Antibody replacements at the surface of a thiamine-binding protein

The target was a thiamine-binding protein from Micrococcales: MIVAFSIAPGSPDESGSYAAAVAEAVRIVRSSGLPHETNAMFTNIEGEWDEVFGVLKQCTEAMTAHHPRVSLVVKADIRPGHTGMLTSKVRRIDEVLGEG

The starting antibody Fv, numbered sequentially along each chain, was: VH: QVQLQQSDAELVKPGASVKISCKASGYSATISILHWAKQKPEQGLEWIGYIRASEGDIKYNEKFKGKATLTADKSSSTAYMQLNSLTSEDSAVYFCKRPPFFHWGQGTTLTVSS VL: DIQMTQSPASLSVSVGETVTITCRASENIDGVLAWYQQKQGKSPQLLVYAADVLKDGVPSRFSGSGSGTQYSLKINSLQSEDFGSYYCQHLDEKSITFGGGTRLEIK

Folding the sequences together gives this model.
């Protein structure tokens, strides 16, 4: 499955920033060893159910350890028996557009 | 919970080959990432490589290129590591594992004795 | 490739003591570092990941710290079940690098 998620504390730090909280989540995703990519709005991760939601749980728990409220938005694309969806979605678009 | 079951301990002669298996129920060894590691007695852990067979995505630690071959069988959902041209330096416990947050197999002890 | 240097290689201590194990990376690893405990004859067990995040169910006497190239695992008030081997681990994309290990023995 592939999941796009966004996680943030309920309020920014004293400077109005979420950067420290977001950096923590990024370190956890990088530490998971799952295929991933981050864009301006979401972090995408791919894996089996327990792998992906295990990572989401760890990001949430690490953030709630320092923040009384956490916002988590999740979209999942679940295709049993399929992998490489992070790269294959881009490849399919390139194929449709053609290369010349 | 997914558990990784590895094949039984092996006692083999130098020069032979061995194939160690790693099977999981509820986790596809062919469509998910599996890592392999070596641990000699009184020595640390060494990463051998990973395989994601469904993507043809395989990478070896340079130290193990030519020694180890990682494969998987979709029909049995089993990953394999073959070790070739065995010497006493290959005597070790070999582990398969899911990505770093997740469980290790129980290990397979390989003894190469002359 | 990134190298991980772990120290000490072995340590002999008594129950109740405080222990610090260190791991140094050859370059900045941005906190992508895990600590494992391994009992003799068993598979490694994850203690800490992302440098300082304690895995659920691991006793609070364990703690991880560090940034950049230098990282530490601290064990406060060491218990008899804490003896065994400890390894740091870095993940660079999909490649794993282990530290050399620390054998923690009862004095």
């Amino acid at each position: 499955m592939i999941v796009a998620f966004s996680i943030a504390p309920g309020s920014p730090d004293e400077s109005g920033s979420y950067a420290a909280a977001v950096a923590e989540a990024v370190r956890i995703v990088r530490s998971s060893g799952l295929p991933h990519e981050t864009n301006a709005m979401f972090t995408n991760i791919e894996g089996e159910w327990d792998e992906v939601f295990g990572v989401l749980k760890q990001c949430t728990e690490a953030m709630t350890a320092h923040h009384p409220r956490v916002s988590l938005v999740v979209k999942a694309d679940i295709r049993p028996g399929h992998t490489g969806m992070l790269t294959s979605k881009v490849r399919r678009i390139d194929e449709v557009l053609g290369e010349g | 919970q997914v558990q990784l079951q590895q094949s039984d301990a092996e006692l083999v002669k130098p020069g032979a080959s061995v194939k160690i298996s790693c099977k999981a129920s509820g986790y596809s060894a062919t469509i998910s990432i599996l890592h392999w590691a070596k641990q000699k007695p009184e020595q640390g852990l060494e990463w051998i490589g990973y395989i994601r067979a469904s993507e043809g995505d395989i990478k070896y630690n340079e130290k193990f290129k030519g020694k180890a071959t990682l494969t998987a069988d979709k029909s049995s959902s089993t990953a394999y590591m073959q070790l070739n041209s065995l010497t006493s330096e290959d005597s070790a416990v070999y582990f398969c594992k899911r990505p770093p947050f997740f469980h290790w197999g129980q290990g397979t002890t390989l003894t190469v004795s002359s | 490739d990134i190298q991980m240097t772990q120290s000490p290689a072995s340590l002999s201590v008594s129950v109740g003591e405080t222990v610090t194990i260190t791991c140094r990376a050859s370059e900045n690893i941005d906190g992508v570092l895990a600590w494992y405990q391994q009992k003799q004859g068993k598979s490694p067990q994850l203690l800490v990941y992302a440098a300082d995040v304690l895995k659920d169910g691991v006793p609070s006497r364990f703690s991880g710290s560090g940034s950049g190239t230098q990282y530490s695992l601290k064990i406060n008030s060491l218990q008899s079940e804490d003896f065994g081997s400890y390894y740091c681990q870095h993940l660079d994309e999909k490649s794993i690098t282990f530290g050399g290990g620390t054998r923690l023995e009862i004095k």

All structures, and all verdicts on whether binding rose, fell or held steady, were computed rather than measured.

1. The first variant replaced L with V at light-chain position 33, in CDR-L1, where the leucine had no stable contact with the target. The modelled interaction was essentially unchanged, and the starting design remained the running best. Valine made no lasting contact either, which probably explains why the smaller side chain mattered so little.

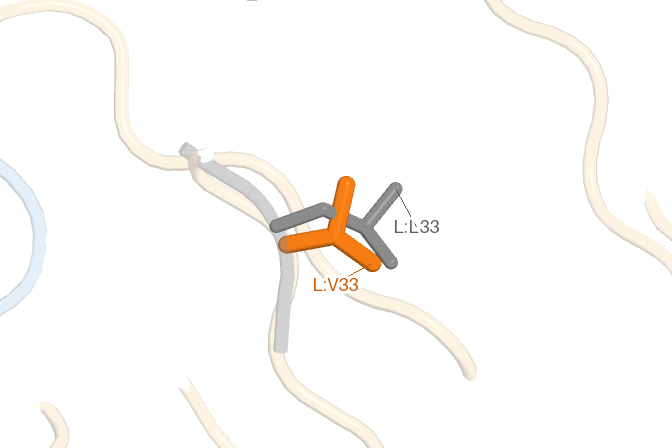
L to V at light-chain position 33, with the old side chain gray and the new one orange; target residues, blue in close-ups, are too distant to appear here. In every panel, a dashed line is a polar contact in that particular model; some don't hold up in repeat predictions, and the text doesn't count them.

2. Next came F to L at heavy-chain position 101, in CDR-H3, where the ring lay against target I28, S31, S32 and V55. The modelled interaction held about level, and the replacement was not kept. Leucine retained none of those contacts steadily, suggesting that the ring contributed less than its many neighbours implied.

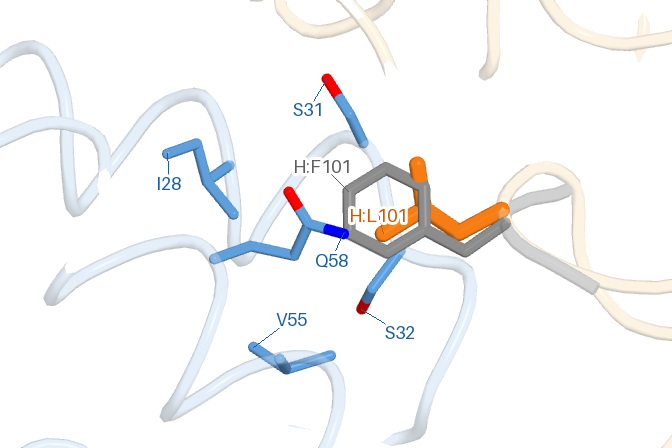
F to L at heavy-chain position 101, with target I28, S31, S32, V55 and Q58.

3. The adjacent ring, which rested on target E51, was changed from F to N at heavy-chain position 102. This made little difference to the modelled interaction, and the running best stood. Asparagine found no steady partner. Heavy-chain P100 gained contact with target E51 and V55, while light-chain polar bonds to target Q58 and R27 disappeared, so gains and losses may have cancelled.

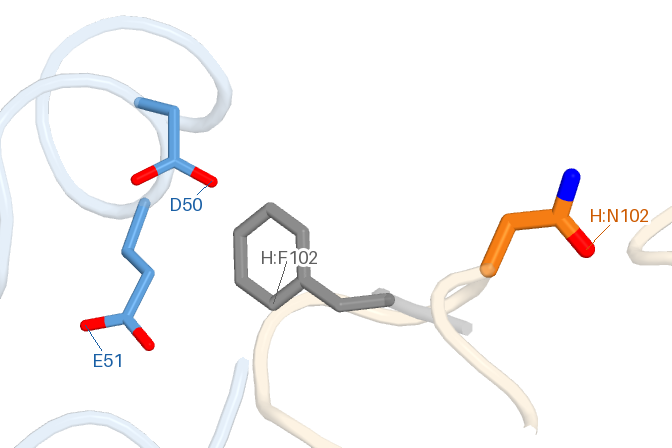
F to N at heavy-chain position 102, with target D50 and E51.

4. This variant combined I to H at heavy-chain position 31 with A to W at light-chain position 50. The isoleucine had touched target loop residues G81 and T83, and the alanine target helix residues R27 and I28. The modelled interaction became far weaker, and both were discarded. The antibody could not be placed reliably. Tryptophan may have been too bulky beside the helix, but its effect was not separated from that of histidine.

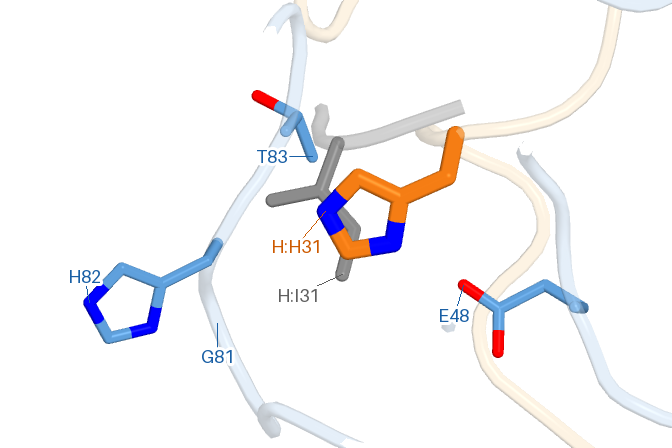
I to H at heavy-chain position 31, with target E48, G81, H82 and T83.

5. F to L at heavy-chain position 101 returned, alongside A to K at light-chain position 50. Both original residues leaned on the target helix around I28. The modelled interaction was much weaker, leaving the running best in place. No dependable binding geometry emerged. Since leucine alone had been tolerated, lysine was the likelier cause, perhaps because it brought a long, positive side chain close to target R27.

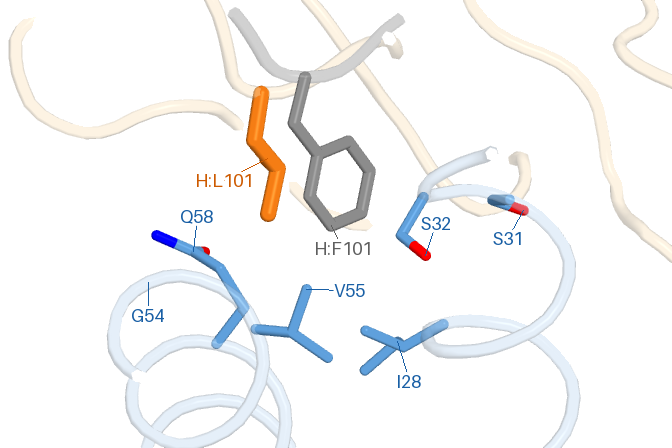
F to L at heavy-chain position 101, overlaid on the earlier design's pose, with target I28, S31, S32, G54, V55 and Q58.

6. The replacement P to A at heavy-chain position 100 removed a CDR-H3 proline that only grazed target S31, S32 and G33. The modelled interaction got stronger, and this variant became the running best. Alanine formed a backbone-to-backbone hydrogen bond with target S32 and settled against target E51. Unlike proline, it has an amide hydrogen to donate and a less constrained backbone, either of which could have allowed that bond.

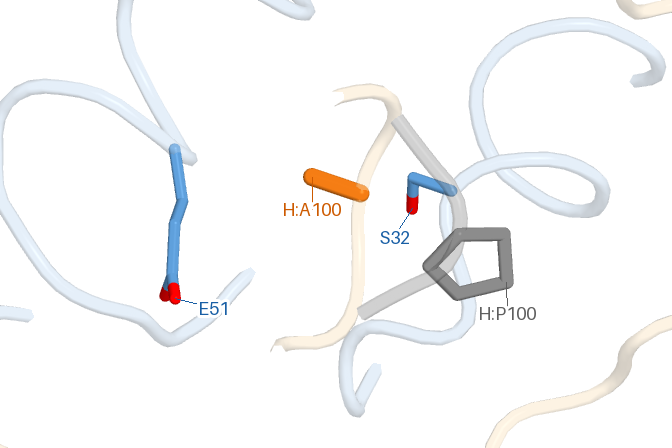
P to A at heavy-chain position 100, with the old binder laid onto the new pose beside target S32 and E51.

7. R to N at heavy-chain position 98 was paired with A to D at light-chain position 50. The arginine had formed salt bridges with target D50 and E51; the alanine had touched target R27 and I28, its backbone hydrogen-bonding to R27. The modelled interaction weakened greatly, and the pair was dropped. With no trustworthy pose, the contacts offered no explanation, although lost charge pairing and a carboxylate beside hydrophobic target I28 were both plausible costs.

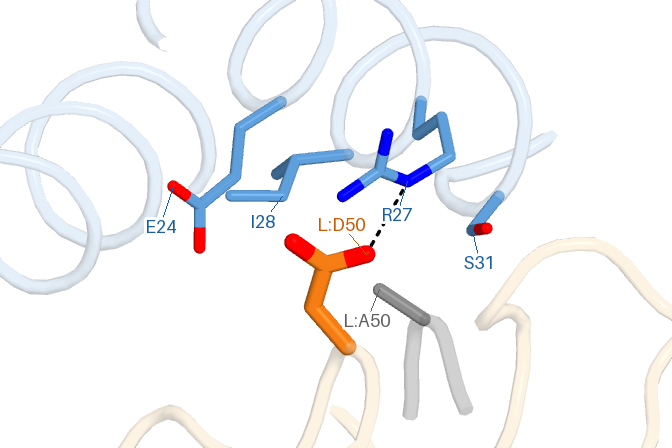
A to D at light-chain position 50, with target E24, R27, I28 and S31.

8. In CDR-L1, V to H at light-chain position 32 altered a residue nestled against target R30 and S31. The modelled interaction got weaker, so valine stayed. Histidine touched target R27 and R30 instead, and the salt bridge from light-chain D30 to target R30 was lost. The larger ring probably disturbed that neighbouring pair.

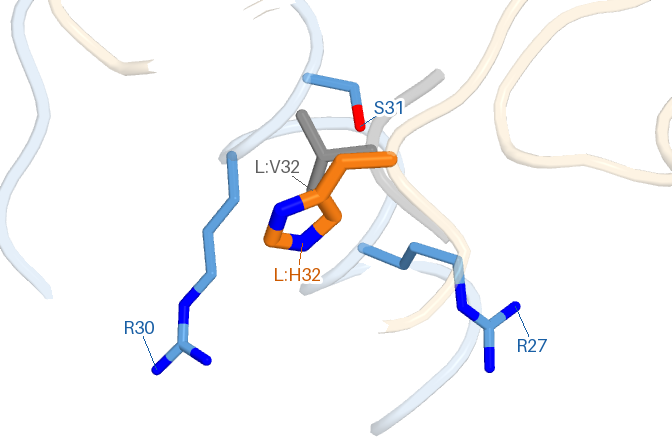
V to H at light-chain position 32, with target R27, R30 and S31.

9. Two heavy-chain replacements followed, I to N at position 33 and P to S at position 99. The isoleucine had contacted target P35, and the proline target G33 and L34. The modelled interaction stayed about the same, and neither was adopted. Serine hydrogen-bonded to the backbone of target S32, while asparagine only skimmed the surface. The new bond may have offset the lost packing.

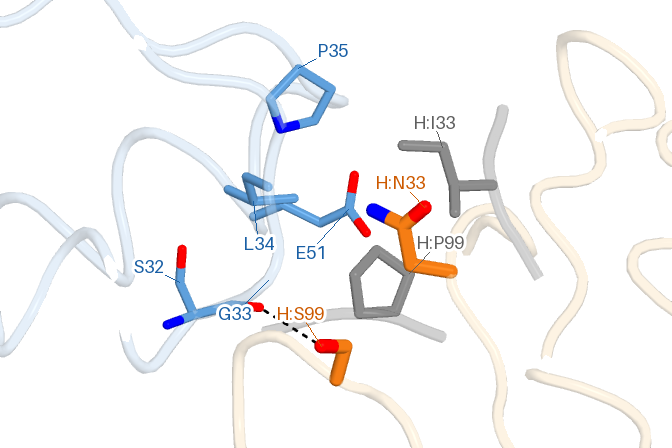
P to S at heavy-chain position 99 and I to N at position 33, with target S32, G33, L34, P35 and E51.

10. I to R at heavy-chain position 31 was tried with F to L at heavy-chain position 101. In the running best, the isoleucine had no steady partner, and the phenylalanine touched target I28, S31, S32 and Q58. The result was a stronger modelled interaction, and both were carried forward. Arginine formed a salt bridge with target E48 and lay along G81 and T83, while leucine met target D50 and E51. Heavy-chain R52 and E55 also gained contacts with target T83. The new charge pair was an attractive explanation, but arginine was never tested alone.

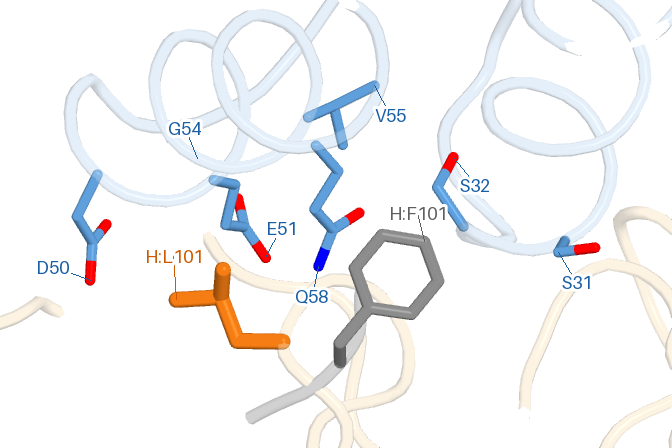
F to L at heavy-chain position 101, with target residues including S32, D50, E51 and Q58.

11. The next variant carried I to V at heavy-chain position 33 and Y to K at light-chain position 49. The isoleucine had rested on target P35, and the framework tyrosine on target I28 and Q58. The modelled interaction weakened, and the variant was set aside. Valine no longer reached target P35, lysine kept only Q58, and light-chain V53 also lost target I28. Reduced hydrophobic cover at either site could account for the decline.

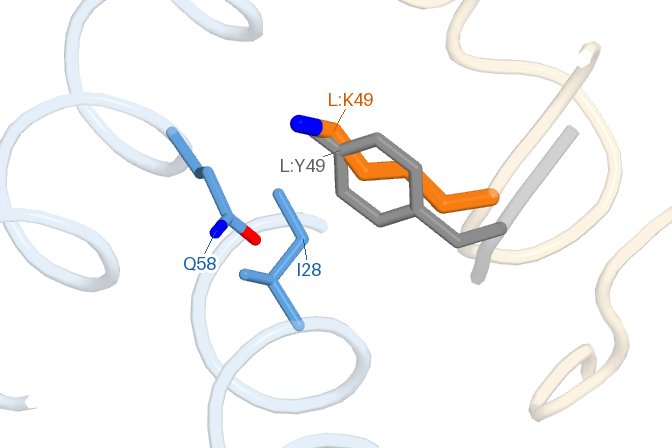
Y to K at light-chain position 49, with target I28 and Q58.

12. Within heavy-chain CDR-H3, R to N at position 98 accompanied A to H at position 100. The arginine had paired with target D50 and E51, while the alanine had bonded to target S32 and touched L34 and E51. A far weaker modelled interaction ruled the variant out. Asparagine hydrogen-bonded to target E51, and histidine kept the S32 bond while adding others to the backbone of target D50 and E51. These bonds apparently could not make up for the salt bridges, though histidine's bulk may also have hurt.

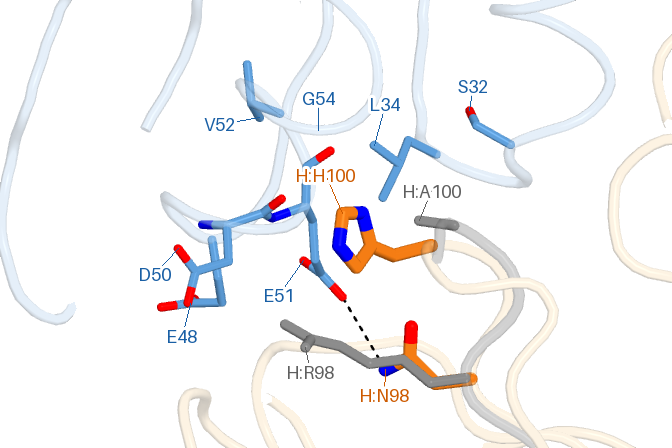
A to H at heavy-chain position 100 and R to N at position 98, with target residues including S32, L34, D50 and E51.

13. Two light-chain replacements were made, G to E at position 31 and L to A at position 91. The glycine had lightly brushed target R27, and the leucine target R30 through G33. The modelled interaction grew much weaker, and neither was retained. Glutamate did form a salt bridge with target R27, but contacts from heavy-chain R52 to target T83 and light-chain V53 to target I28 vanished. These changes did not readily explain so large a loss.

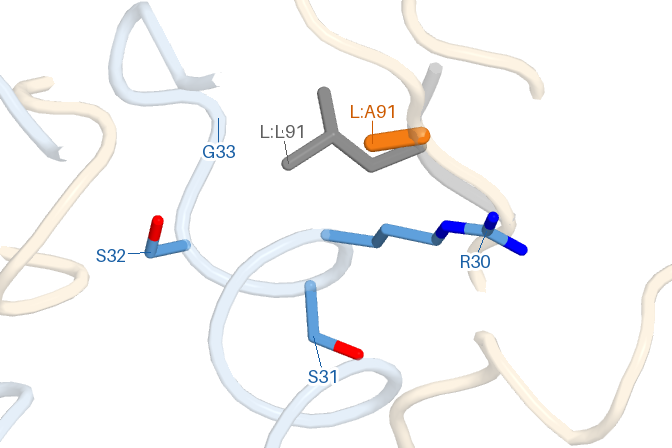
L to A at light-chain position 91, with target R30, S31, S32 and G33.

14. R to G at heavy-chain position 52, in CDR-H2, was combined with V to L at light-chain position 32. The arginine had formed a salt bridge with target E46 and touched T83; the valine had met target R30 and S31. The modelled interaction weakened sharply, and the running best was unchanged. Glycine made no stable contact, leucine moved to target R27, and the antibody shifted, breaking the bridge from heavy-chain R31 to target E48. Either replacement might have caused the displacement.

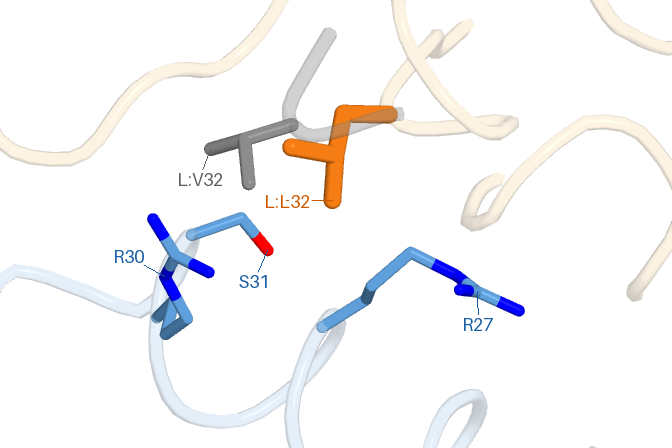
V to L at light-chain position 32, with target R27, R30 and S31.

15. Another variant made R to D at heavy-chain position 52 and L to V at heavy-chain position 101. The arginine had engaged target E46 and T83, and the leucine target D50 and E51. The modelled interaction was far weaker, and both were rejected. Aspartate had no steady partner, valine only grazed target S31 and S32, and heavy-chain E55 lost its hydrogen bond to target T83. Reversing the charge opposite target E46 was a likely cost, though not an isolated one.

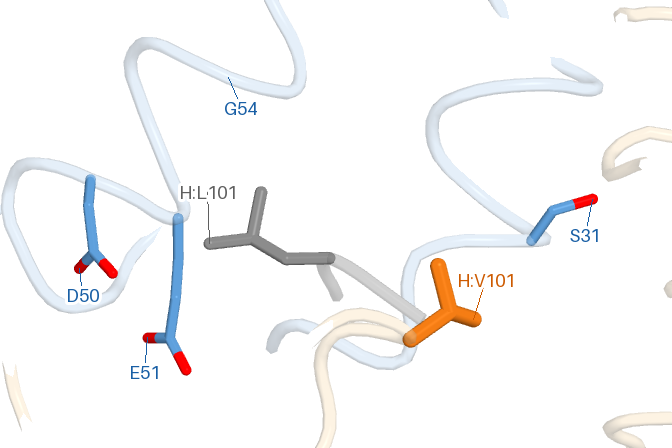
L to V at heavy-chain position 101, with target S31, D50, E51 and G54.

16. In CDR-H1, S to D at heavy-chain position 28 changed a residue with no persistent target contact. The modelled interaction scarcely moved, and serine was kept. Aspartate also stayed clear of the target, presumably too far away for its charge to matter.

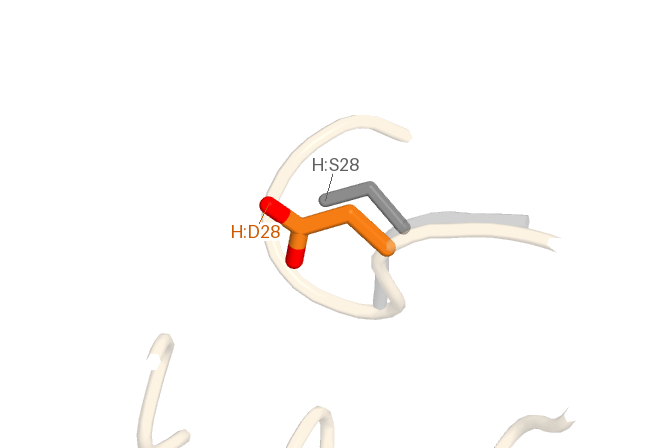
S to D at heavy-chain position 28, with no target residue near enough to draw.

17. E to K at heavy-chain position 55 came with A to I at heavy-chain position 100. The glutamate had hydrogen-bonded to target T83 and the G84 backbone, and the alanine to the backbone of target S32. The modelled interaction turned much weaker, and the running best stood. Lysine still touched target T83, and isoleucine lay against target S32, L34, E51 and V55, but those hydrogen bonds were gone, as was the bridge from heavy-chain R52 to target E46. Extra packing seemed a poor exchange for the polar network.

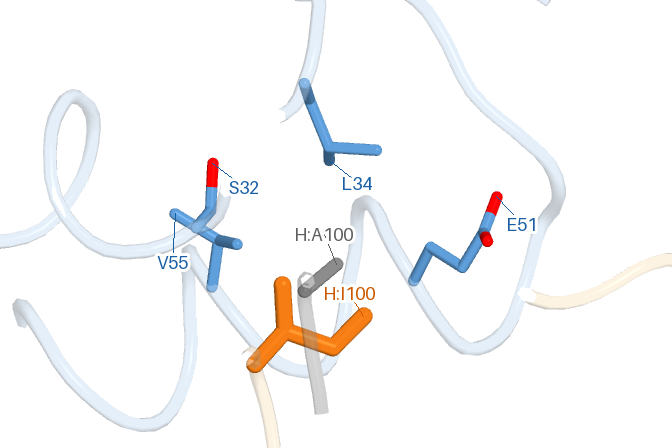
A to I at heavy-chain position 100, with target S32, L34, E51 and V55.

18. P to S at heavy-chain position 99 reappeared, now with L to T at light-chain position 91. The proline had made only glancing contact with target S32, and the leucine with target R30 through G33. The modelled interaction strengthened, making this the running best. Serine again hydrogen-bonded to the backbone of target S32, while threonine had no steady contact. Proline had less packing to lose than in variant 9, which may have let the bond pay off, although threonine could have helped indirectly.

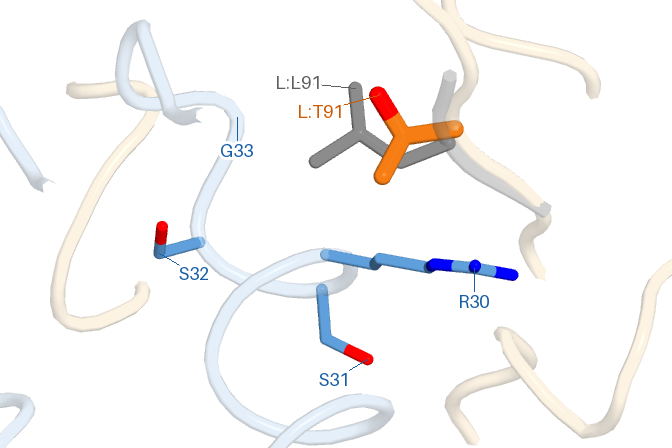
L to T at light-chain position 91, with target R30, S31, S32 and G33.

The best design overall was variant 18: VH: QVQLQQSDAELVKPGASVKISCKASGYSATRSILHWAKQKPEQGLEWIGYIRASEGDIKYNEKFKGKATLTADKSSSTAYMQLNSLTSEDSAVYFCKRSALFHWGQGTTLTVSS VL: DIQMTQSPASLSVSVGETVTITCRASENIDGVLAWYQQKQGKSPQLLVYAADVLKDGVPSRFSGSGSGTQYSLKINSLQSEDFGSYYCQHTDEKSITFGGGTRLEIK

It carried heavy-chain R31, S99, A100 and L101 and light-chain T91. Its interface was confidently predicted, and its modelled interaction was far stronger than that of the starting design.

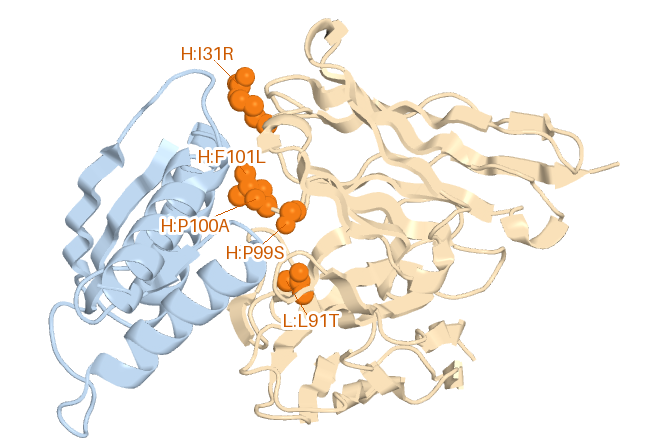
The final complex, with the target pale blue, the binder pale orange and the side chains that differ from the start as orange spheres.

Taken together, the predictions favored arginines facing the target's acidic residues: heavy-chain R31 opposite E48, R52 opposite E46, and R98 opposite D50 and E51. Beside them, heavy-chain S54 and E55 supplied hydrogen bonds to the target loop around T83. In CDR-H3, the preferred residues at heavy-chain positions 99 and 100 were small ones able to bond with the backbone of target S32, and position 101 did not need a ring. Along the target helix bearing I28, the models favored compact light-chain V32 and A50, hydrophobic cover from light-chain Y49 and V53, and light-chain D30 paired with target R30.

The predictions disfavored variants that removed heavy-chain R52 or R98, reversed the charge of heavy-chain E55, enlarged heavy-chain A100 or light-chain V32, or put bulk or charge at light-chain position 50. Most of these warnings came from paired replacements, so blame for any one residue remained an inference. A new salt bridge or added packing did not ensure a stronger modelled interaction when established contacts were lost along with it.